Binder design against a polyketide cyclase

The target is a polyketide cyclase.

Target sequence: MPKISRSRTIPADSTAVWSVVGDPYNLRRWWPRVERVEQVSDGQFTEVLRSERGRAIRADHRLTQMFEEREITWEQEIEDTPFARVMTFASTSITLEATGDGRTKVTITRQQTMRGWARFGGGMMVRRATARVLDDALEHLEADIADLLAKS

Starting binder sequence: MKELLRLYRKYAIKGEKPSKEEAKLFYKLLLEFAEKYPDEIDLDYPFDGFFGVANVGGIVVTYFADVMERLGFSEDEIKNILKEVEKEEQ

All structures and binding effects described here are predicted by computation, and none has been measured.

1. E35G is predicted to weaken binding. In the binder's second helix, Glu35 lies against target Met125 and forms salt bridges with Arg128 and Arg132. Glycine keeps only a faint touch on Met125, and several binder loop contacts also disappear. Losing an acid beside two arginines is the likely cost. The starting design remains the running best.

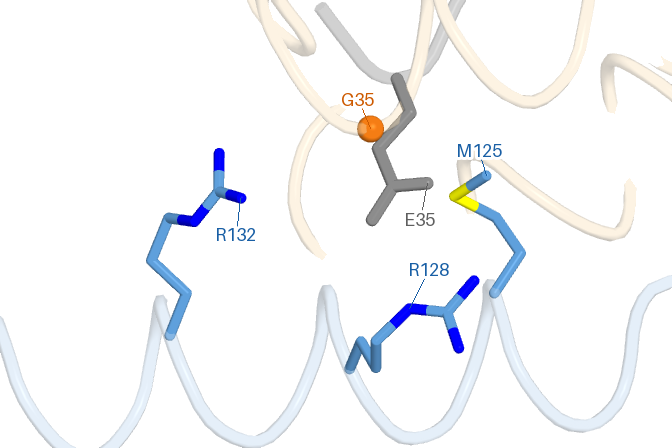
E35G beside target Met125, Arg128 and Arg132, with the old side chain in gray, the new in orange and the target in blue. Throughout, dashed lines are the polar contacts of just the one model drawn; the discussion ignores those that don't recur across predictions.

2. D42Y+F51W leaves computed binding about level. Both positions lie in a binder loop. Tyr42 rests on target Arg55, which the aspartate only grazed, while Trp51 trades phenylalanine's contacts with target Leu49, Ala59 and Phe83 for one with Ile57. The larger rings bring no net benefit, and neither is kept.

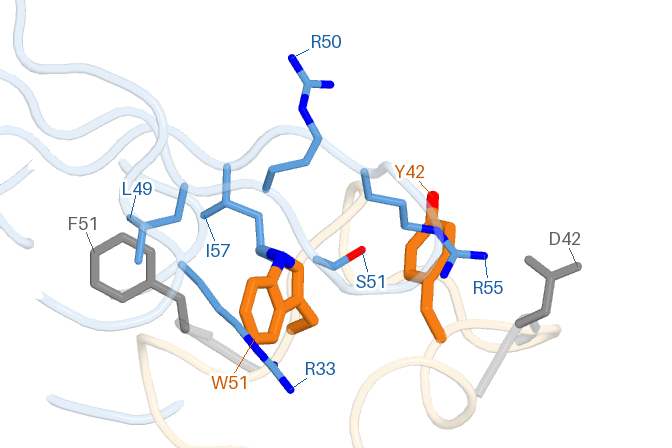
F51W+D42Y near target Leu49, Arg55 and Ile57, with the old binder overlaid on the new pose.

3. With A65G+L82F, the modelled interface improves. Phe82, in the fourth helix, retains leucine's contacts with target Trp117 and Phe120 and also reaches Gly121. Gly65, in the third helix, largely withdraws from Trp117, while neighboring binder Asp66 gains a hydrogen bond to it. An aromatic ring plausibly suits this aromatic patch, though the two effects cannot be separated. This variant becomes the running best.

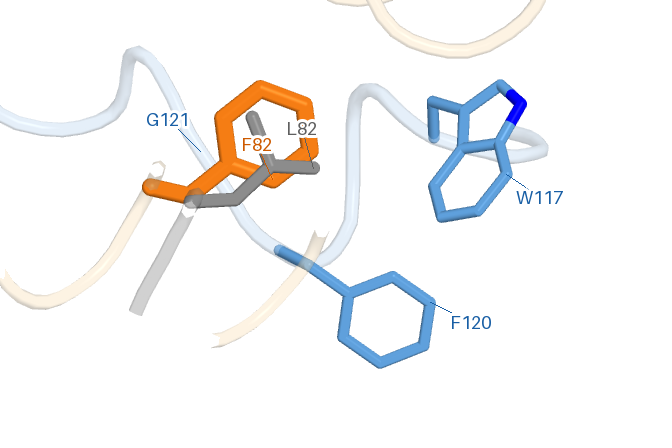
L82F beside target Trp117, Phe120 and Gly121.

4. E75W is strongly disfavored by the calculation. Glu75, in the fourth helix, lies against target Trp117. Tryptophan keeps that contact and adds Phe120, while a distant salt bridge from binder Asp48 to target Arg55 is lost. The contacts do not readily explain so large a penalty, and Glu75 stays.

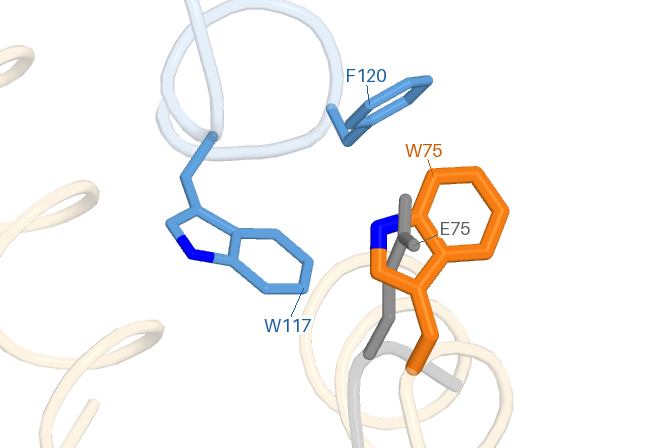
E75W beside target Trp117 and Phe120.

5. Computed binding goes down sharply with E86M. Glu86, further along the same helix, packs against target Met124 and hydrogen-bonds to its backbone. Methionine hardly reaches that residue, and the Asp48 salt bridge is again lost. The position appears to prefer a carboxylate to a nonpolar chain, so Glu86 is retained.

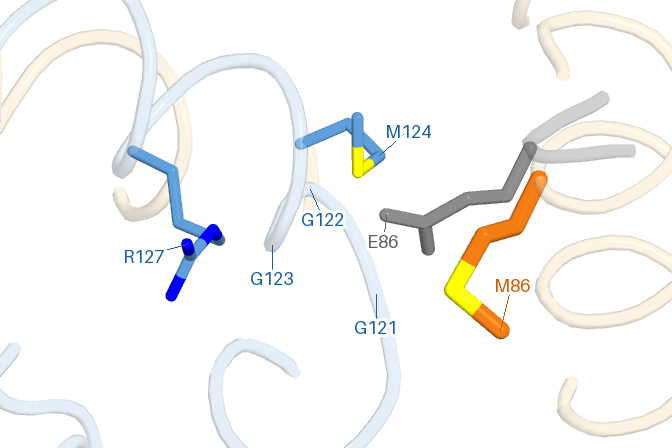
E86M beside target Gly121 to Met124 and Arg127.

6. F51V makes no appreciable difference to predicted binding and is set aside. The binder's loop residue moves from target Pro82 to Ile57 and Phe83, suggesting that a smaller hydrophobic group can find other partners. Binder Glu86 also loses its backbone hydrogen bond, so that bond alone probably does not explain the previous penalty.

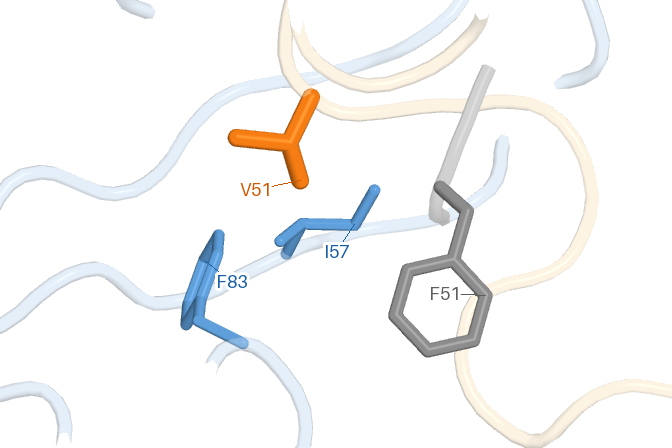
F51V near target Ile57 and Phe83, with the old binder overlaid on the new pose.

7. The calculation is indifferent to F50V. Binder Phe50 touches target Ile57 and Phe83, whereas valine settles on Leu49, and binder Ala54 picks up target Val126. One set of nonpolar contacts seems to replace another. The Asp48 salt bridge disappears here without a net cost. The running best is unchanged.

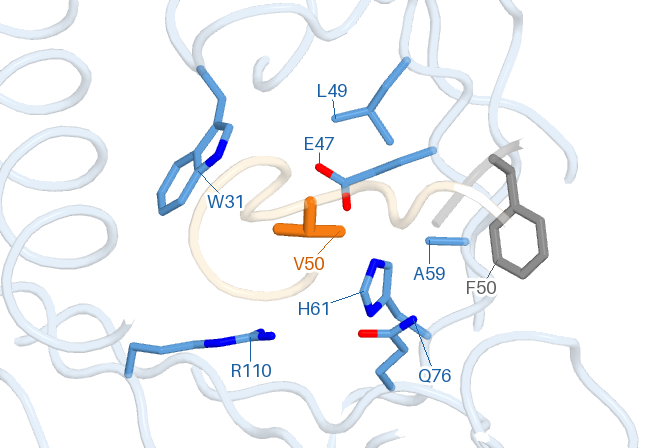
F50V near target Glu47, Leu49 and Ala59, with the old binder overlaid on the new pose.

8. V53F leaves the modelled interface about as good as before. In the third helix, Val53 only brushes target Arg33, while phenylalanine reaches Val133. The ring is accommodated, but its added contact brings no overall gain, and valine stays.

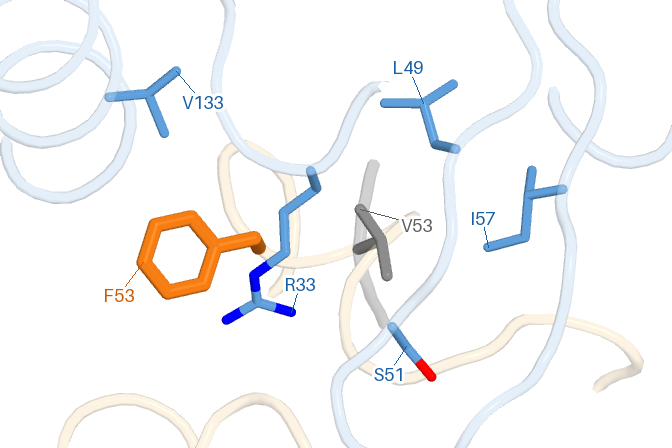
V53F near target Arg33 and Val133.

9. E40Y+V61R+D66I+E86Q is predicted to diminish binding severely. No reliable pose emerges, so the new contacts are unknown. The substitutions remove three binder acids: Glu40, which pairs with target Arg53, Asp66, which bonds to Trp117, and Glu86, which meets Met124. They also put a long cation where Val61 lies against target Trp117, Ala118 and Gly121. Any of these could contribute, and none is kept.

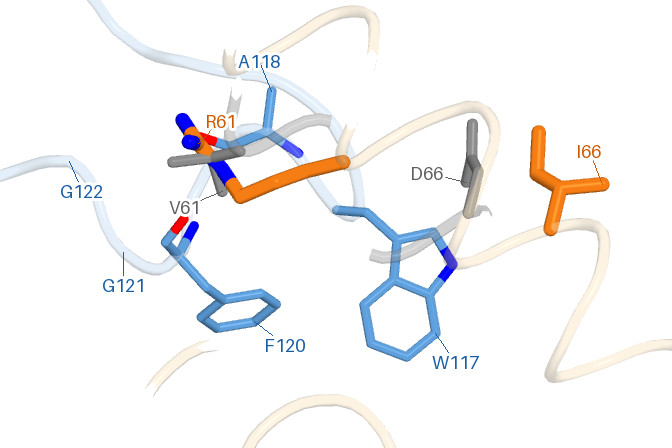
V61R+D66I beside target Trp117, Ala118 and Gly121.

10. With D39E+G65A, the modelled interface deteriorates. The longer acid at loop position 39 keeps the salt bridge to target Arg33 but leaves Ser51 and the like-charged Glu52. Restored Ala65 packs on target Trp117 again, while binder Asp66 loses its hydrogen bond there. The methyl group may hinder that bond, but either substitution could be responsible. Asp39 and Gly65 remain.

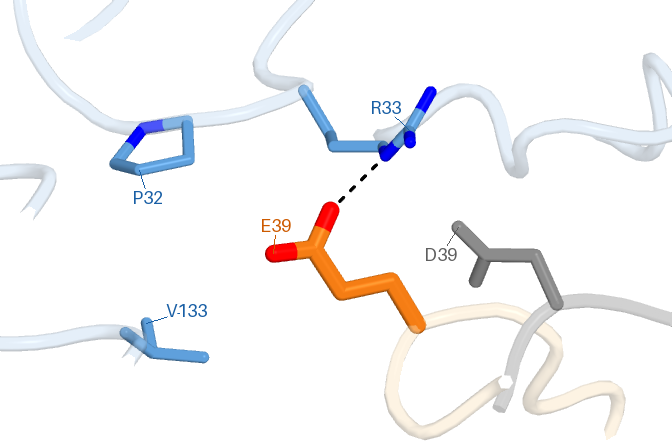
D39E near target Pro32, Arg33 and Val133, with the old binder overlaid on the new pose.

11. V61A is predicted to strengthen binding. This third-helix position gives up target Trp117 and Ala118 and keeps only Gly121. Elsewhere, binder Phe47 gains a contact with target Arg85, and Glu86 loses its backbone hydrogen bond. The contacts offer no clear explanation, although a smaller side chain may let the helix sit more comfortably. Ala61 joins the running best.

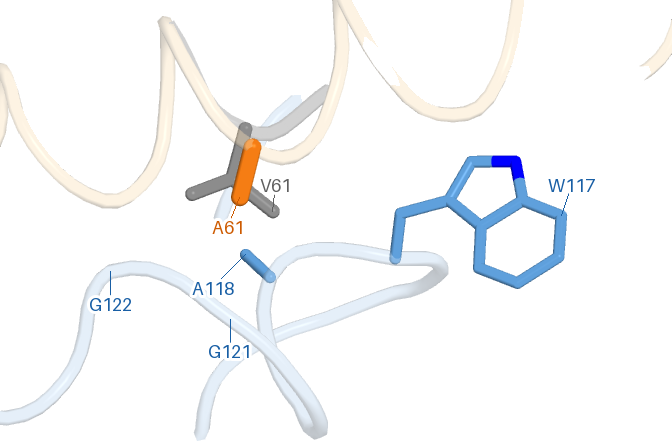
V61A beside target Trp117, Ala118, Gly121 and Gly122.

12. E35K+A54K sends computed binding far down. Lys35 still touches target Met125 but forfeits the salt bridge to Arg128. Position 54, in the third helix, leaves target Ala129, and its lysine ends up near the like-charged Arg53. The pose shifts, and binder Asp39 loses its pairing with target Arg33. Added positive charge probably suits these arginine-rich surroundings poorly, and both substitutions are dropped.

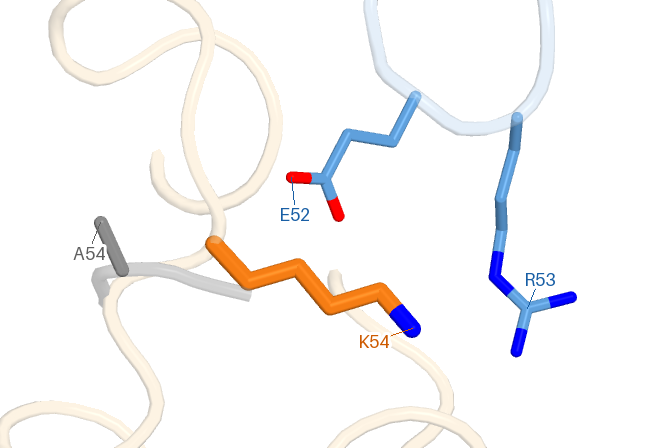
A54K near target Glu52 and Arg53, with the old binder overlaid on the new pose.

13. F51P has little effect on predicted binding. Proline touches target Ile57 in place of the phenylalanine's Pro82 and Phe83. As with valine, this loop position seems able to do without an aromatic ring. The running best stands.

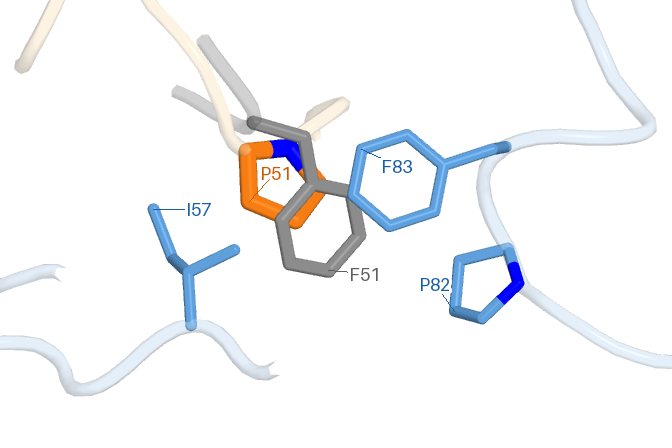
F51P near target Ile57, Pro82 and Phe83.

14. Computed binding holds steady with F47Q+A61T. Loop residue Phe47 covers target Pro82, Phe83, Arg85 and Val86, whereas glutamine finds no lasting partner. Thr61 adds packing on target Trp117 and hydrogen bonds to the backbone of Gly121 and Gly122. A loss may offset a gain, or both may matter little. Neither is adopted.

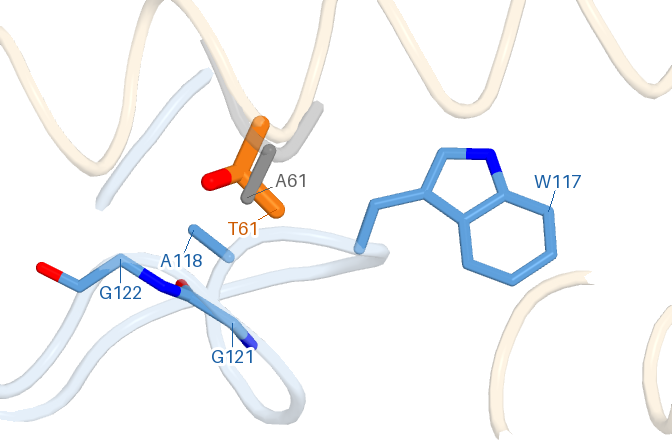
A61T beside target Trp117, Ala118, Gly121 and Gly122.

15. F51P+G52K+A54E+E89L is predicted to boost binding. Where loop residue Gly52 had no stable contact, lysine forms a salt bridge with target Glu47 and lies along Leu49 and Phe83, though near the like-charged Arg110. Binder Glu54 pairs with that arginine and packs on Ala129 and Thr130. Pro51 only grazes target Ile57, and position 89 loses its faint touch on Met124. Since F51P alone is neutral, the complementary charges are the likeliest source of the gain, but neither is tested singly. All four enter the running best.

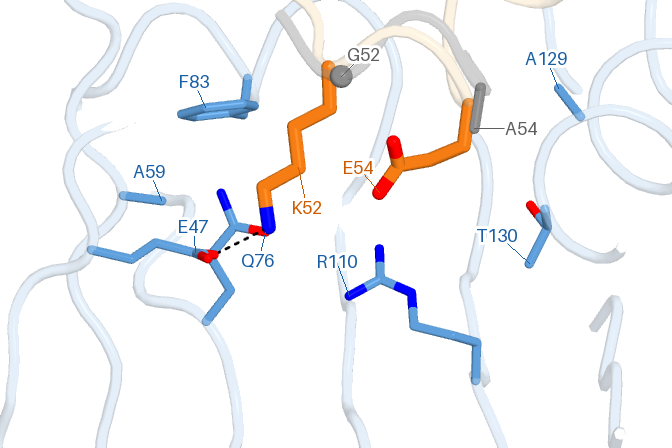
A54E+G52K among target Glu47, Phe83, Arg110, Ala129 and Thr130.

16. The calculation heavily disfavors D44S+F50K+G57A+E69K. Binder Ser44 gains a hydrogen bond to target Arg85, and Ala57 packs on Gly122, Met125 and Val126, which glycine merely brushed. Lys69 touches target Trp117 as glutamate did, but Lys50 leaves Pro82 and approaches the like-charged Arg33. Repulsion, amid a marked rise in the binder's positive charge, may outweigh the added contacts, though crowding at position 57 is also possible. The variant is discarded.

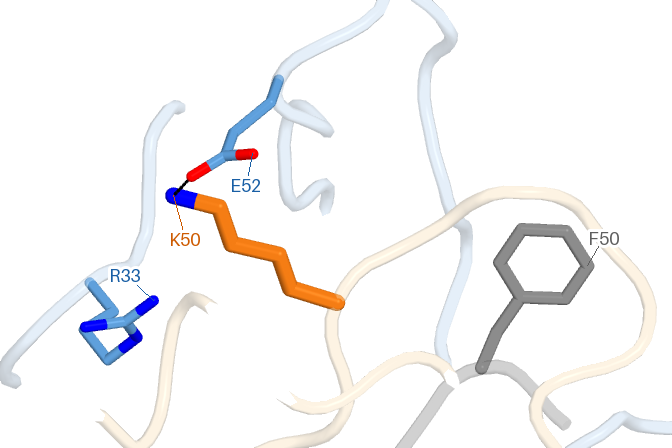
F50K near target Arg33 and Glu52, with the old binder overlaid on the new pose.

The best design overall is variant 15, carrying F51P+G52K+A54E+V61A+A65G+L82F+E89L. It is predicted to bind far better than the starting design, with a confidently modelled interface.

Final binder sequence: MKELLRLYRKYAIKGEKPSKEEAKLFYKLLLEFAEKYPDEIDLDYPFDGFPKVENVGGIVATYFGDVMERLGFSEDEIKNIFKEVEKELQ

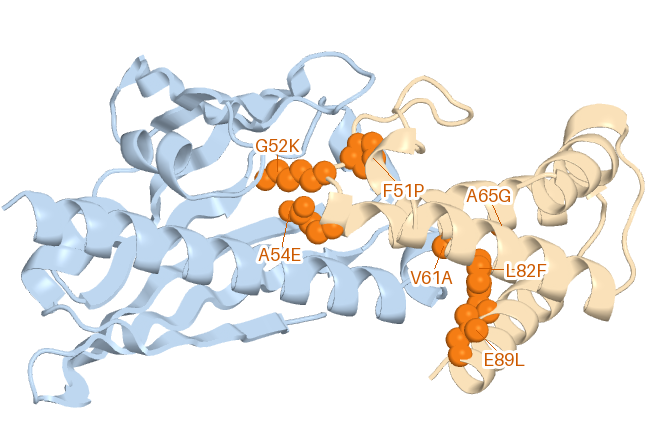
The final complex, with the target in pale blue, the binder in pale orange and side chains that differ from the start as orange spheres.

The predictions favor a binder that offers acids to this target's arginines. Binder Glu35 meets Arg128 and Arg132, Asp39 meets Arg33, Glu40 meets Arg53, Glu54 meets Arg110, and Glu86 meets Arg127. Single substitutions support Glu35 and Glu86 most directly. Lys52 shows where a positive charge can fit, with target Glu47 as its partner.

Around target Trp117, Phe120 and Gly121, the favored arrangement is an aromatic Phe82, small residues at binder positions 61 and 65, a hydrogen bond from Asp66, and glutamate rather than tryptophan at 75. Binder positions 50, 51 and 53 tolerate the nonpolar replacements tried, without benefiting from them.

The calculations argue against removing the acids at 35 and 86, and against combinations that bring lysine near target arginines, as at binder positions 50 and 54. Extra bulk or extra contacts alone are a poor guide to predicted binding on this surface.